# A minibinder against Streptomyces type III pantothenate kinase

The target was a type III pantothenate kinase from Streptomyces, possibly a single domain of it: MTAAALPGRVRTRNPERLGTDRLAAALGAYRRFGSQAVVVDMGTALCVDLVTADGAYAGGIVYPGVDLSYRALRDRTGLPLPAFSVPGGGRPTGMPDTTEEALRRGGRVVVPSVVGGLISHVREFAGADLPAVLTGGGCVPFLDLFPEGLPYDPHLNLRGIAEYVRLTTGVCA

The starting design was a 66-residue minibinder: MKDSKKVKKFKKELKKLAKKEKGPKAVKKLLKLVKKYGLQDEAFEIFEDFADEYGEDFLFKMFGMI

Folding the sequences together gives this model.
């Protein structure tokens, strides 16, 4: 999968440097919304990408992913990796008083805040209140903390691969 | 989606292709296969079903995503 096979679908200075996963997610988001959109991919990195109204990747933001961040903390401090439970009740009952709870609380507070802030930032540059979509396995422990109207699509990259196949086989909708 | 005879044959060939090859050559063969069966519009549902059965890694490796 390459930017060269899809002329005009990557609108950055160095189209060849765009990762294939980010290109797939952008195509998938365009197929899903048919409009300008924000893609939030929580993988090894946290990526927040802008897709144009005509389905092109127009740039994005990279931030360290949740697992990467906690591994770096462990490697520097000896603190353990937190276990994030499957989404459920998100209300804290007091200040954390164990190491494990302190680490878990940090992630549960920071992750929705960073994601929300990055989406808002991209919307400001786009000049519109764009739809956004979450993808990537890193989202799963935090799904109960995101606002309603922020869908999670675990198959966004597959949707993008399928759109790439459709566009490159010479059949237009 | 019901699996027609055409879709069943395509899925069988996709499985063989995904196990044997990766990168640009495998993608080229996949594009030819999709064209041969005329399944461009059904590709997402077929890939989703394939990923549910065999995991996403086969397709992701083929497209150079992992």

The site was largely helical, comprising target T20, D21, A24 and much of the stretch from N157 to T169, along with loop residues M1, P154 and H155. The binder met it with helices 2, 3 and 4 and its C-terminal loop. All structures and outcomes here came from a structural model and are unverified predictions. Each variant was made from, and compared with, the best design so far, called the working design.

## Helix 4, the C-terminal loop and helix 2

G64N replaced a binder loop glycine that made a backbone hydrogen bond to target T20. The change was predicted to be neutral and was not kept. Asparagine made the same bond, which probably needed no particular side chain.

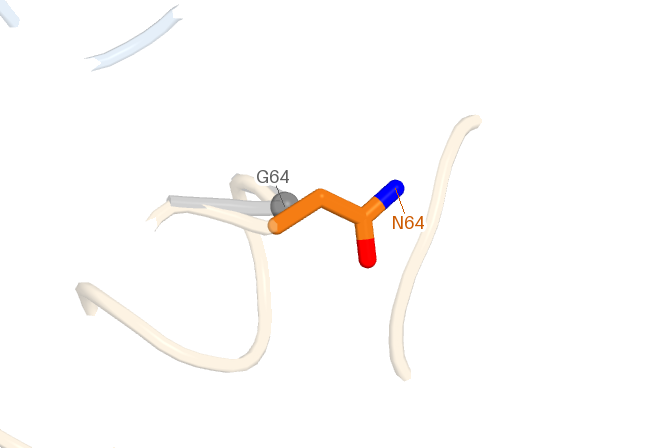
G64N, with no target residue near enough to draw; close-ups show the old side chain in gray, the new one in orange and target residues in blue. Throughout, dashed lines are the polar contacts of just the one model drawn; the text counts only contacts that most of the models share.

K35E and F63L came together. Binder K35, in helix 2, lay against target T169, while F63, in helix 4, touched target M1, I161, Y164 and V165. The predicted effect was negative. E35 still reached T169, but L63 retained only I161, and binder M65 lost target A24. The smaller side chain at 63 was a plausible cause, though this pair could not separate it from the charge reversal.

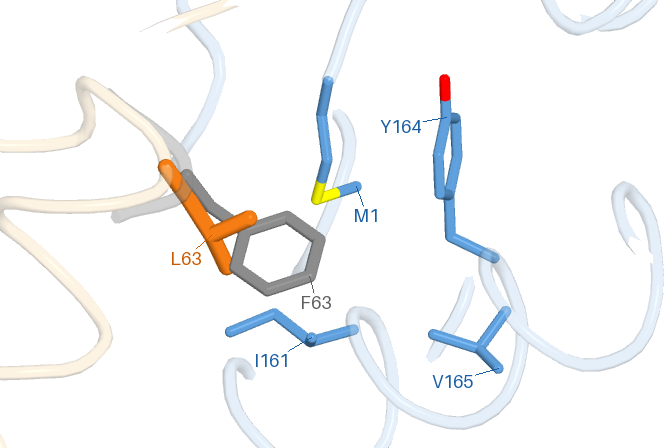
F63L beside target M1, I161, Y164 and V165.

F63S put a small polar residue in place of the same ring. Predicted affinity fell sharply. Serine touched target I161 and formed a backbone-to-backbone hydrogen bond with M1, but Y164 and V165 were out of reach. That bond evidently could not make up for the lost nonpolar surface.

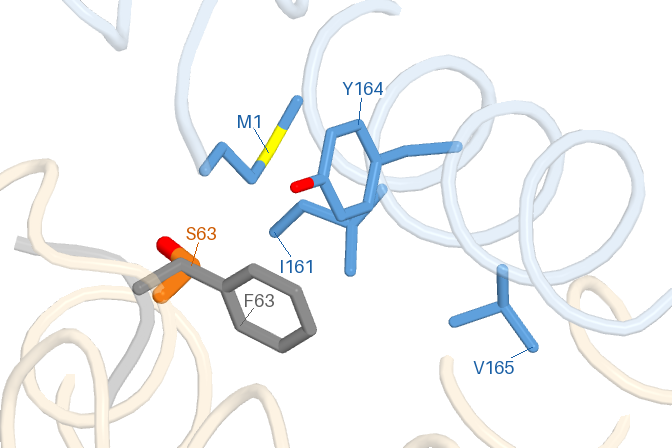
F63S beside target M1, I161, Y164 and V165.

## Helices 3 and 4 near target H155 and L158

E48L changed a helix 3 glutamate that rested against target H155. It was predicted to be beneficial, and the variant became the working design. Leucine also lay against H155, while binder K35 lost target T169. An uncharged side chain may suit the histidine ring better, since partly burying a carboxylate carries a cost.

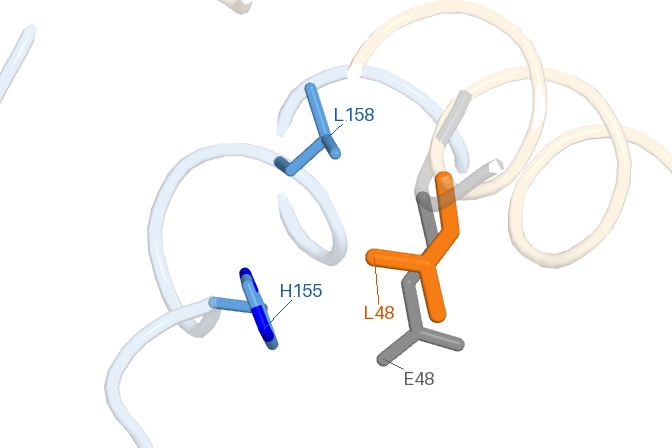
E48L with target H155 and L158.

L59I altered a helix 4 leucine that only grazed target L158 and I161. The predicted effect was negligible, so leucine stayed. Isoleucine made fuller contact with both, but binder F63 lost target V165, perhaps offsetting any gain.

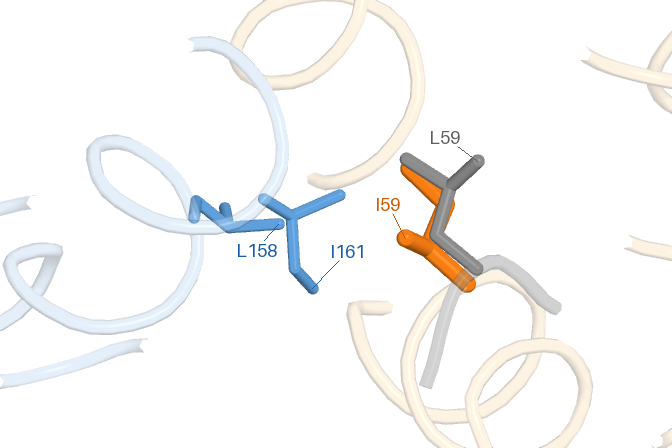
L59I with target L158 and I161.

## The aromatic residues and their surroundings

F44R and F60V replaced two binder rings at once. F44, in helix 3, touched target H155, L158, R159 and A162, and F60, in helix 4, touched target N157, L158 and I161. The pair was predicted to be severely damaging. The model could no longer place the binder reliably. A positive charge near R159 and reduced cover over L158 were both possible causes.

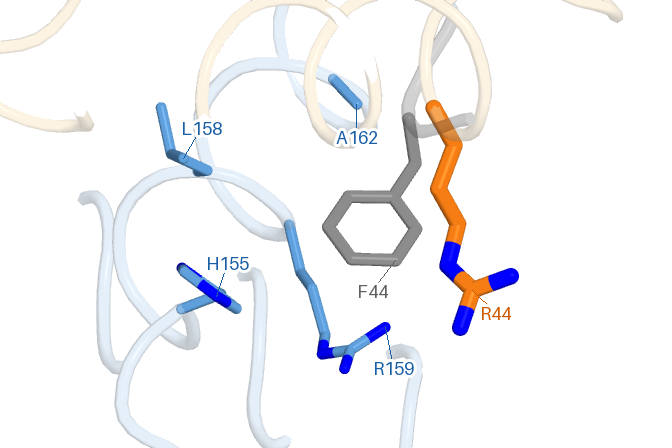
F44R with target H155, L158, R159 and A162.

The next variant combined L31D and F47R. Binder L31, in helix 2, lay over target V165, T168 and T169, while F47, in helix 3, covered target I161, A162 and V165. It was far inferior by the score. Again, no dependable binding arrangement emerged. Both changes put charges against a mostly nonpolar surface, where shedding water would likely be costly, but neither could be blamed individually.

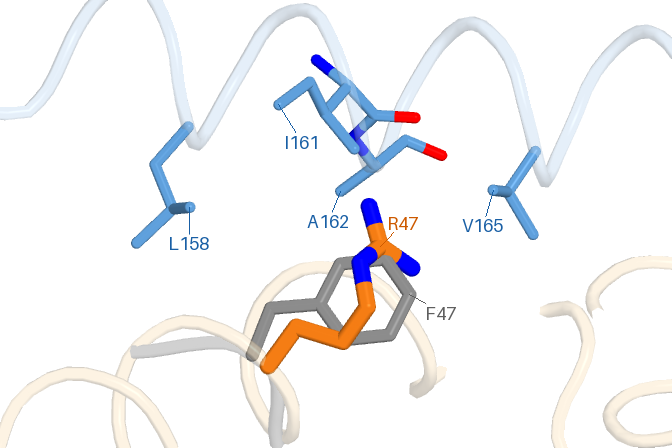
F47R with target L158, I161, A162 and V165, with the variant superimposed on the earlier design's pose.

G64N was then made in the design carrying L48, where the glycine still had its backbone bond to target T20. Predicted affinity held level, and glycine was retained. The bond survived, again suggesting that the main chain did the work.

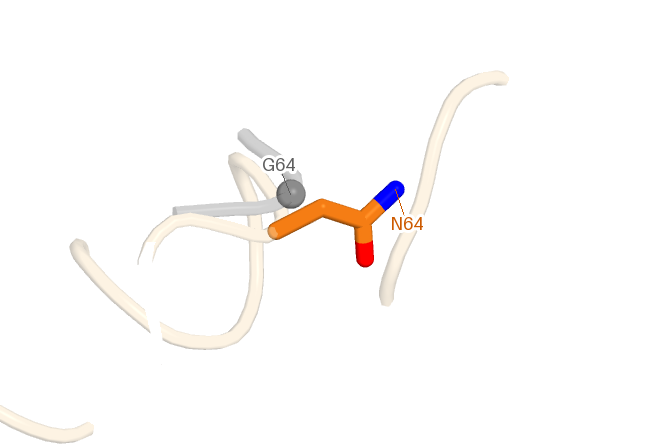
G64N, with no target residue close enough to appear.

E56A was paired with F60V in helix 4. Binder E56 only brushed target H155, whereas F60 sat against target N157, L158 and I161. The predicted effect was strongly negative. Neither new residue kept a stable contact with the target; binder F44 also lost H155, and F63 lost V165. Removing the ring seemed the likelier cause, given its broader contact, although F60V was not tested alone.

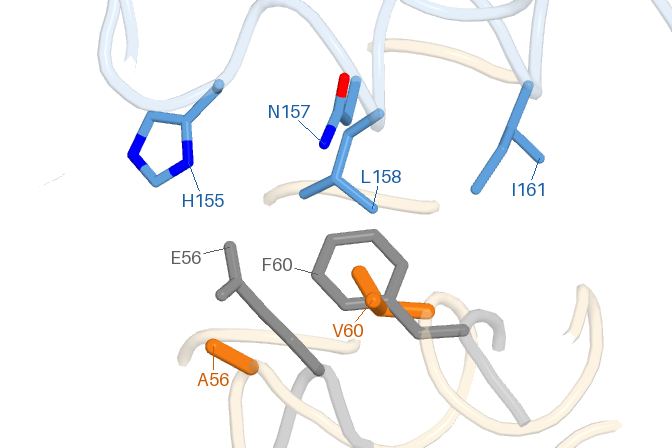
F60V and E56A with target H155, N157, L158 and I161.

F47L, by itself, exchanged the ring covering target I161, A162 and V165 for a smaller hydrophobic group. Predicted affinity dropped steeply. Leucine reached only A162, and binder F63 lost V165. Being nonpolar was apparently not enough here: the side chain also had to span the patch.

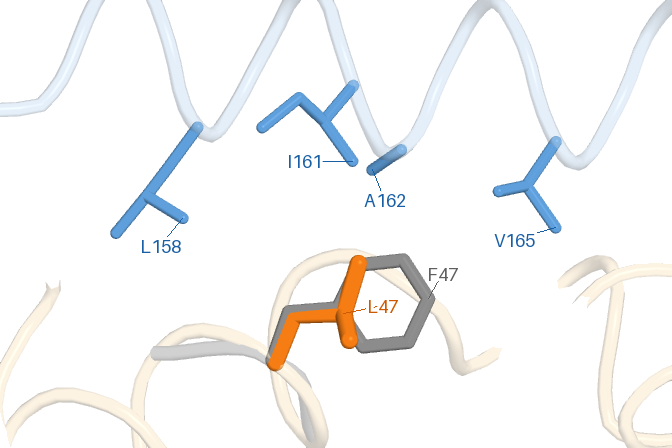
F47L with target L158, I161, A162 and V165.

F63L was next made alone, replacing the ring that met target M1, I161, Y164 and V165. It was predicted to be deleterious. As in the pairing with K35E, leucine kept only I161, and binder M65 lost target A24. Shrinking this side chain was thus sufficient for a setback, milder than with serine, plausibly because leucine preserved more nonpolar bulk.

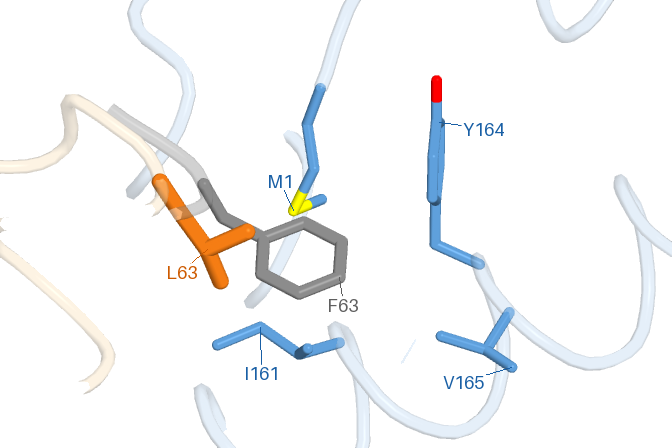
F63L with target M1, I161, Y164 and V165.

## Helix 1, helix 4 and the C-terminal loop

K15L in helix 1 and F58L in helix 4 changed two binder residues with no lasting target contact. Together they were predicted to be advantageous, and both joined L48 in the working design. Neither leucine settled against the target, so the contacts did not explain the gain. An effect on the binder's own fold was possible, from either change or both.

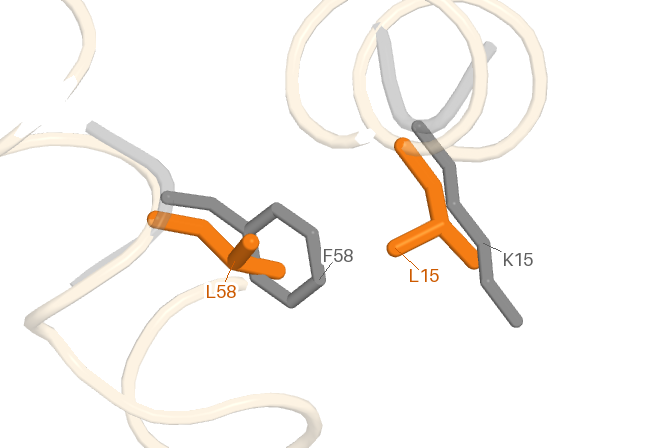
K15L and F58L, with no target residue within drawing range.

G64N was combined with I66Q in the C-terminal loop. By then binder G64 only skimmed target T20, and I66 had no consistent partner on the target. The pair was predicted to be tolerated, without benefit, and was set aside. N64 formed the backbone bond to T20, and Q66 lightly touched target D21. Such polar contacts at a chain end may gain little over contact with water.

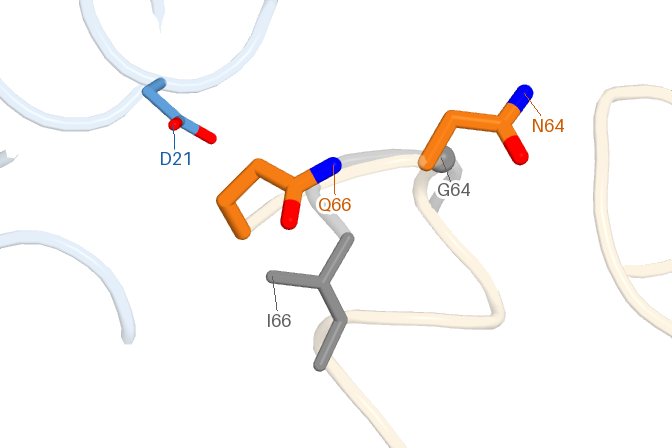
G64N and I66Q near target D21.

## Helix 3 and position 59 of helix 4

F47W enlarged the binder ring over target I161, A162 and V165. Predicted affinity fell. Tryptophan kept I161 and A162 and added L158, but lost V165. Binder Q40 also lost its contact with target R166 and its hydrogen bond to the T169 backbone. The larger ring may have shifted helix 3; with the leucine result, this suggested a space closely matched to phenylalanine.

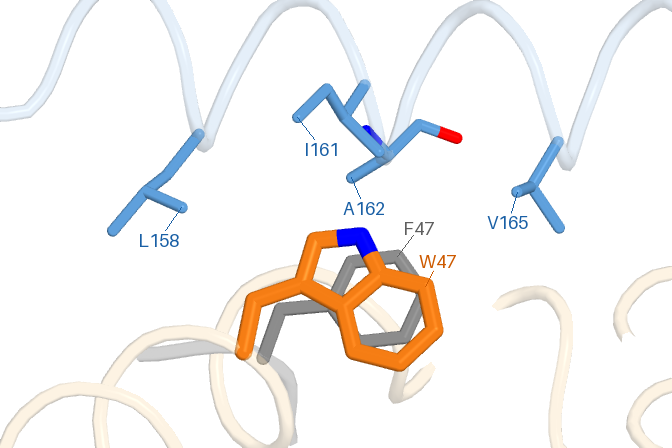
F47W with target L158, I161, A162 and V165.

L39F accompanied L59I. Binder L39, in helix 3, had no regular target contact, and L59 just reached target L158. The variant was about equal by the score and was not adopted. F39 found no stable partner on the target, while I59 lay against L158 and I161, contacts that again seemed to add little.

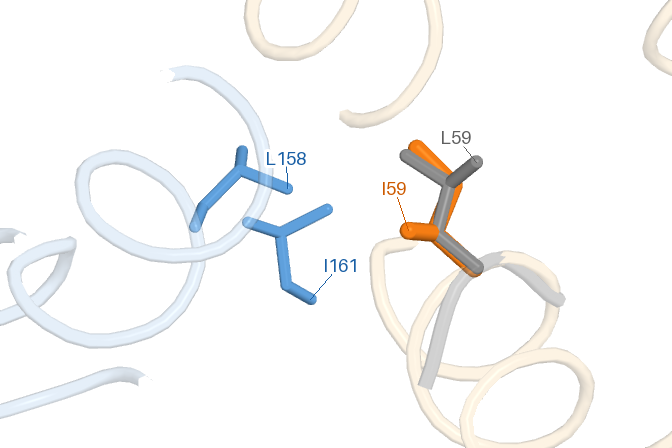
L59I next to target L158 and I161.

L59I was also made alone in this background, replacing the leucine that grazed target L158. It was predicted to be neutral, leaving the working design unchanged. Isoleucine again engaged L158 and I161, while binder M65 lost target A24 and N157. Either aliphatic residue appeared to serve at this position.

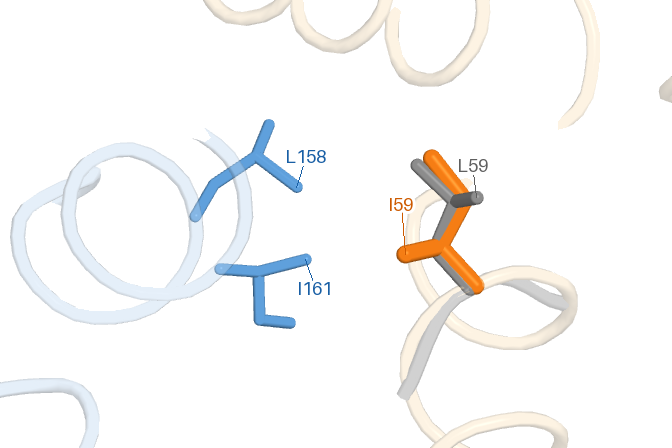
The single change L59I with target L158 and I161.

Q40Y replaced a helix 3 glutamine that touched target R166 and T169 and hydrogen-bonded to the T169 backbone. The change was predicted to be damaging. Tyrosine still leaned on T169 but lost both R166 and the bond. Its rigid ring probably could not position a polar group as the flexible glutamine had.

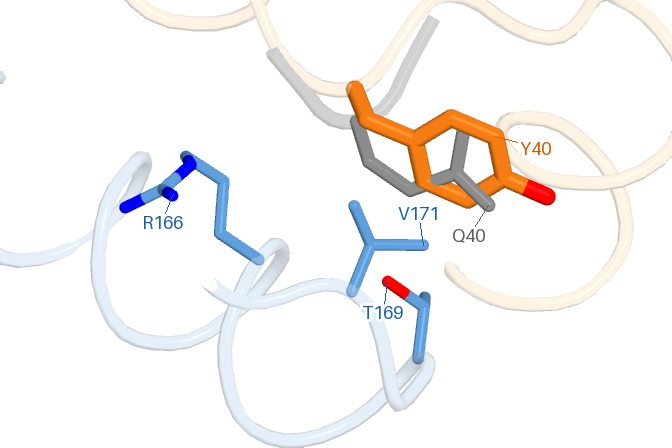
Q40Y with target R166, T169 and V171.

## The final design and the target's preferences

The best design carried K15L, E48L and F58L. It was far superior to the start by the score, and its interface was predicted with confidence.

Its sequence was: MKDSKKVKKFKKELLKLAKKEKGPKAVKKLLKLVKKYGLQDEAFEIFLDFADEYGEDLLFKMFGMI

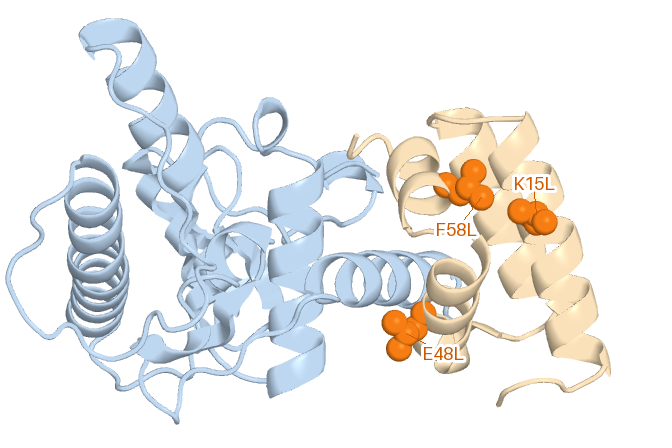
The final complex, with the target in pale blue, the binder in pale orange and side chains that differ from the start as orange spheres.

The predictions favored a nonpolar, largely aromatic binder face over target L158, I161, A162, Y164 and V165. The clearest preferences were for phenylalanine at binder 47, where both leucine and tryptophan fared worse, and at 63, where smaller residues did. Binder F44, F60 and L31 also looked worth keeping, though they were changed only in pairs. Binder V34, A43 and M65 added nonpolar contact but went untested.

At the edges, the model preferred leucine to glutamate at binder 48, against target H155, and glutamine to tyrosine at 40, where it could bond to the target T169 backbone. It also favored the L15 and L58 pair away from the interface, and was indifferent to the changes tried at 39, 59, 64 and 66. The predictions argued against shrinking the interface rings, enlarging F47 or putting charges on the nonpolar face.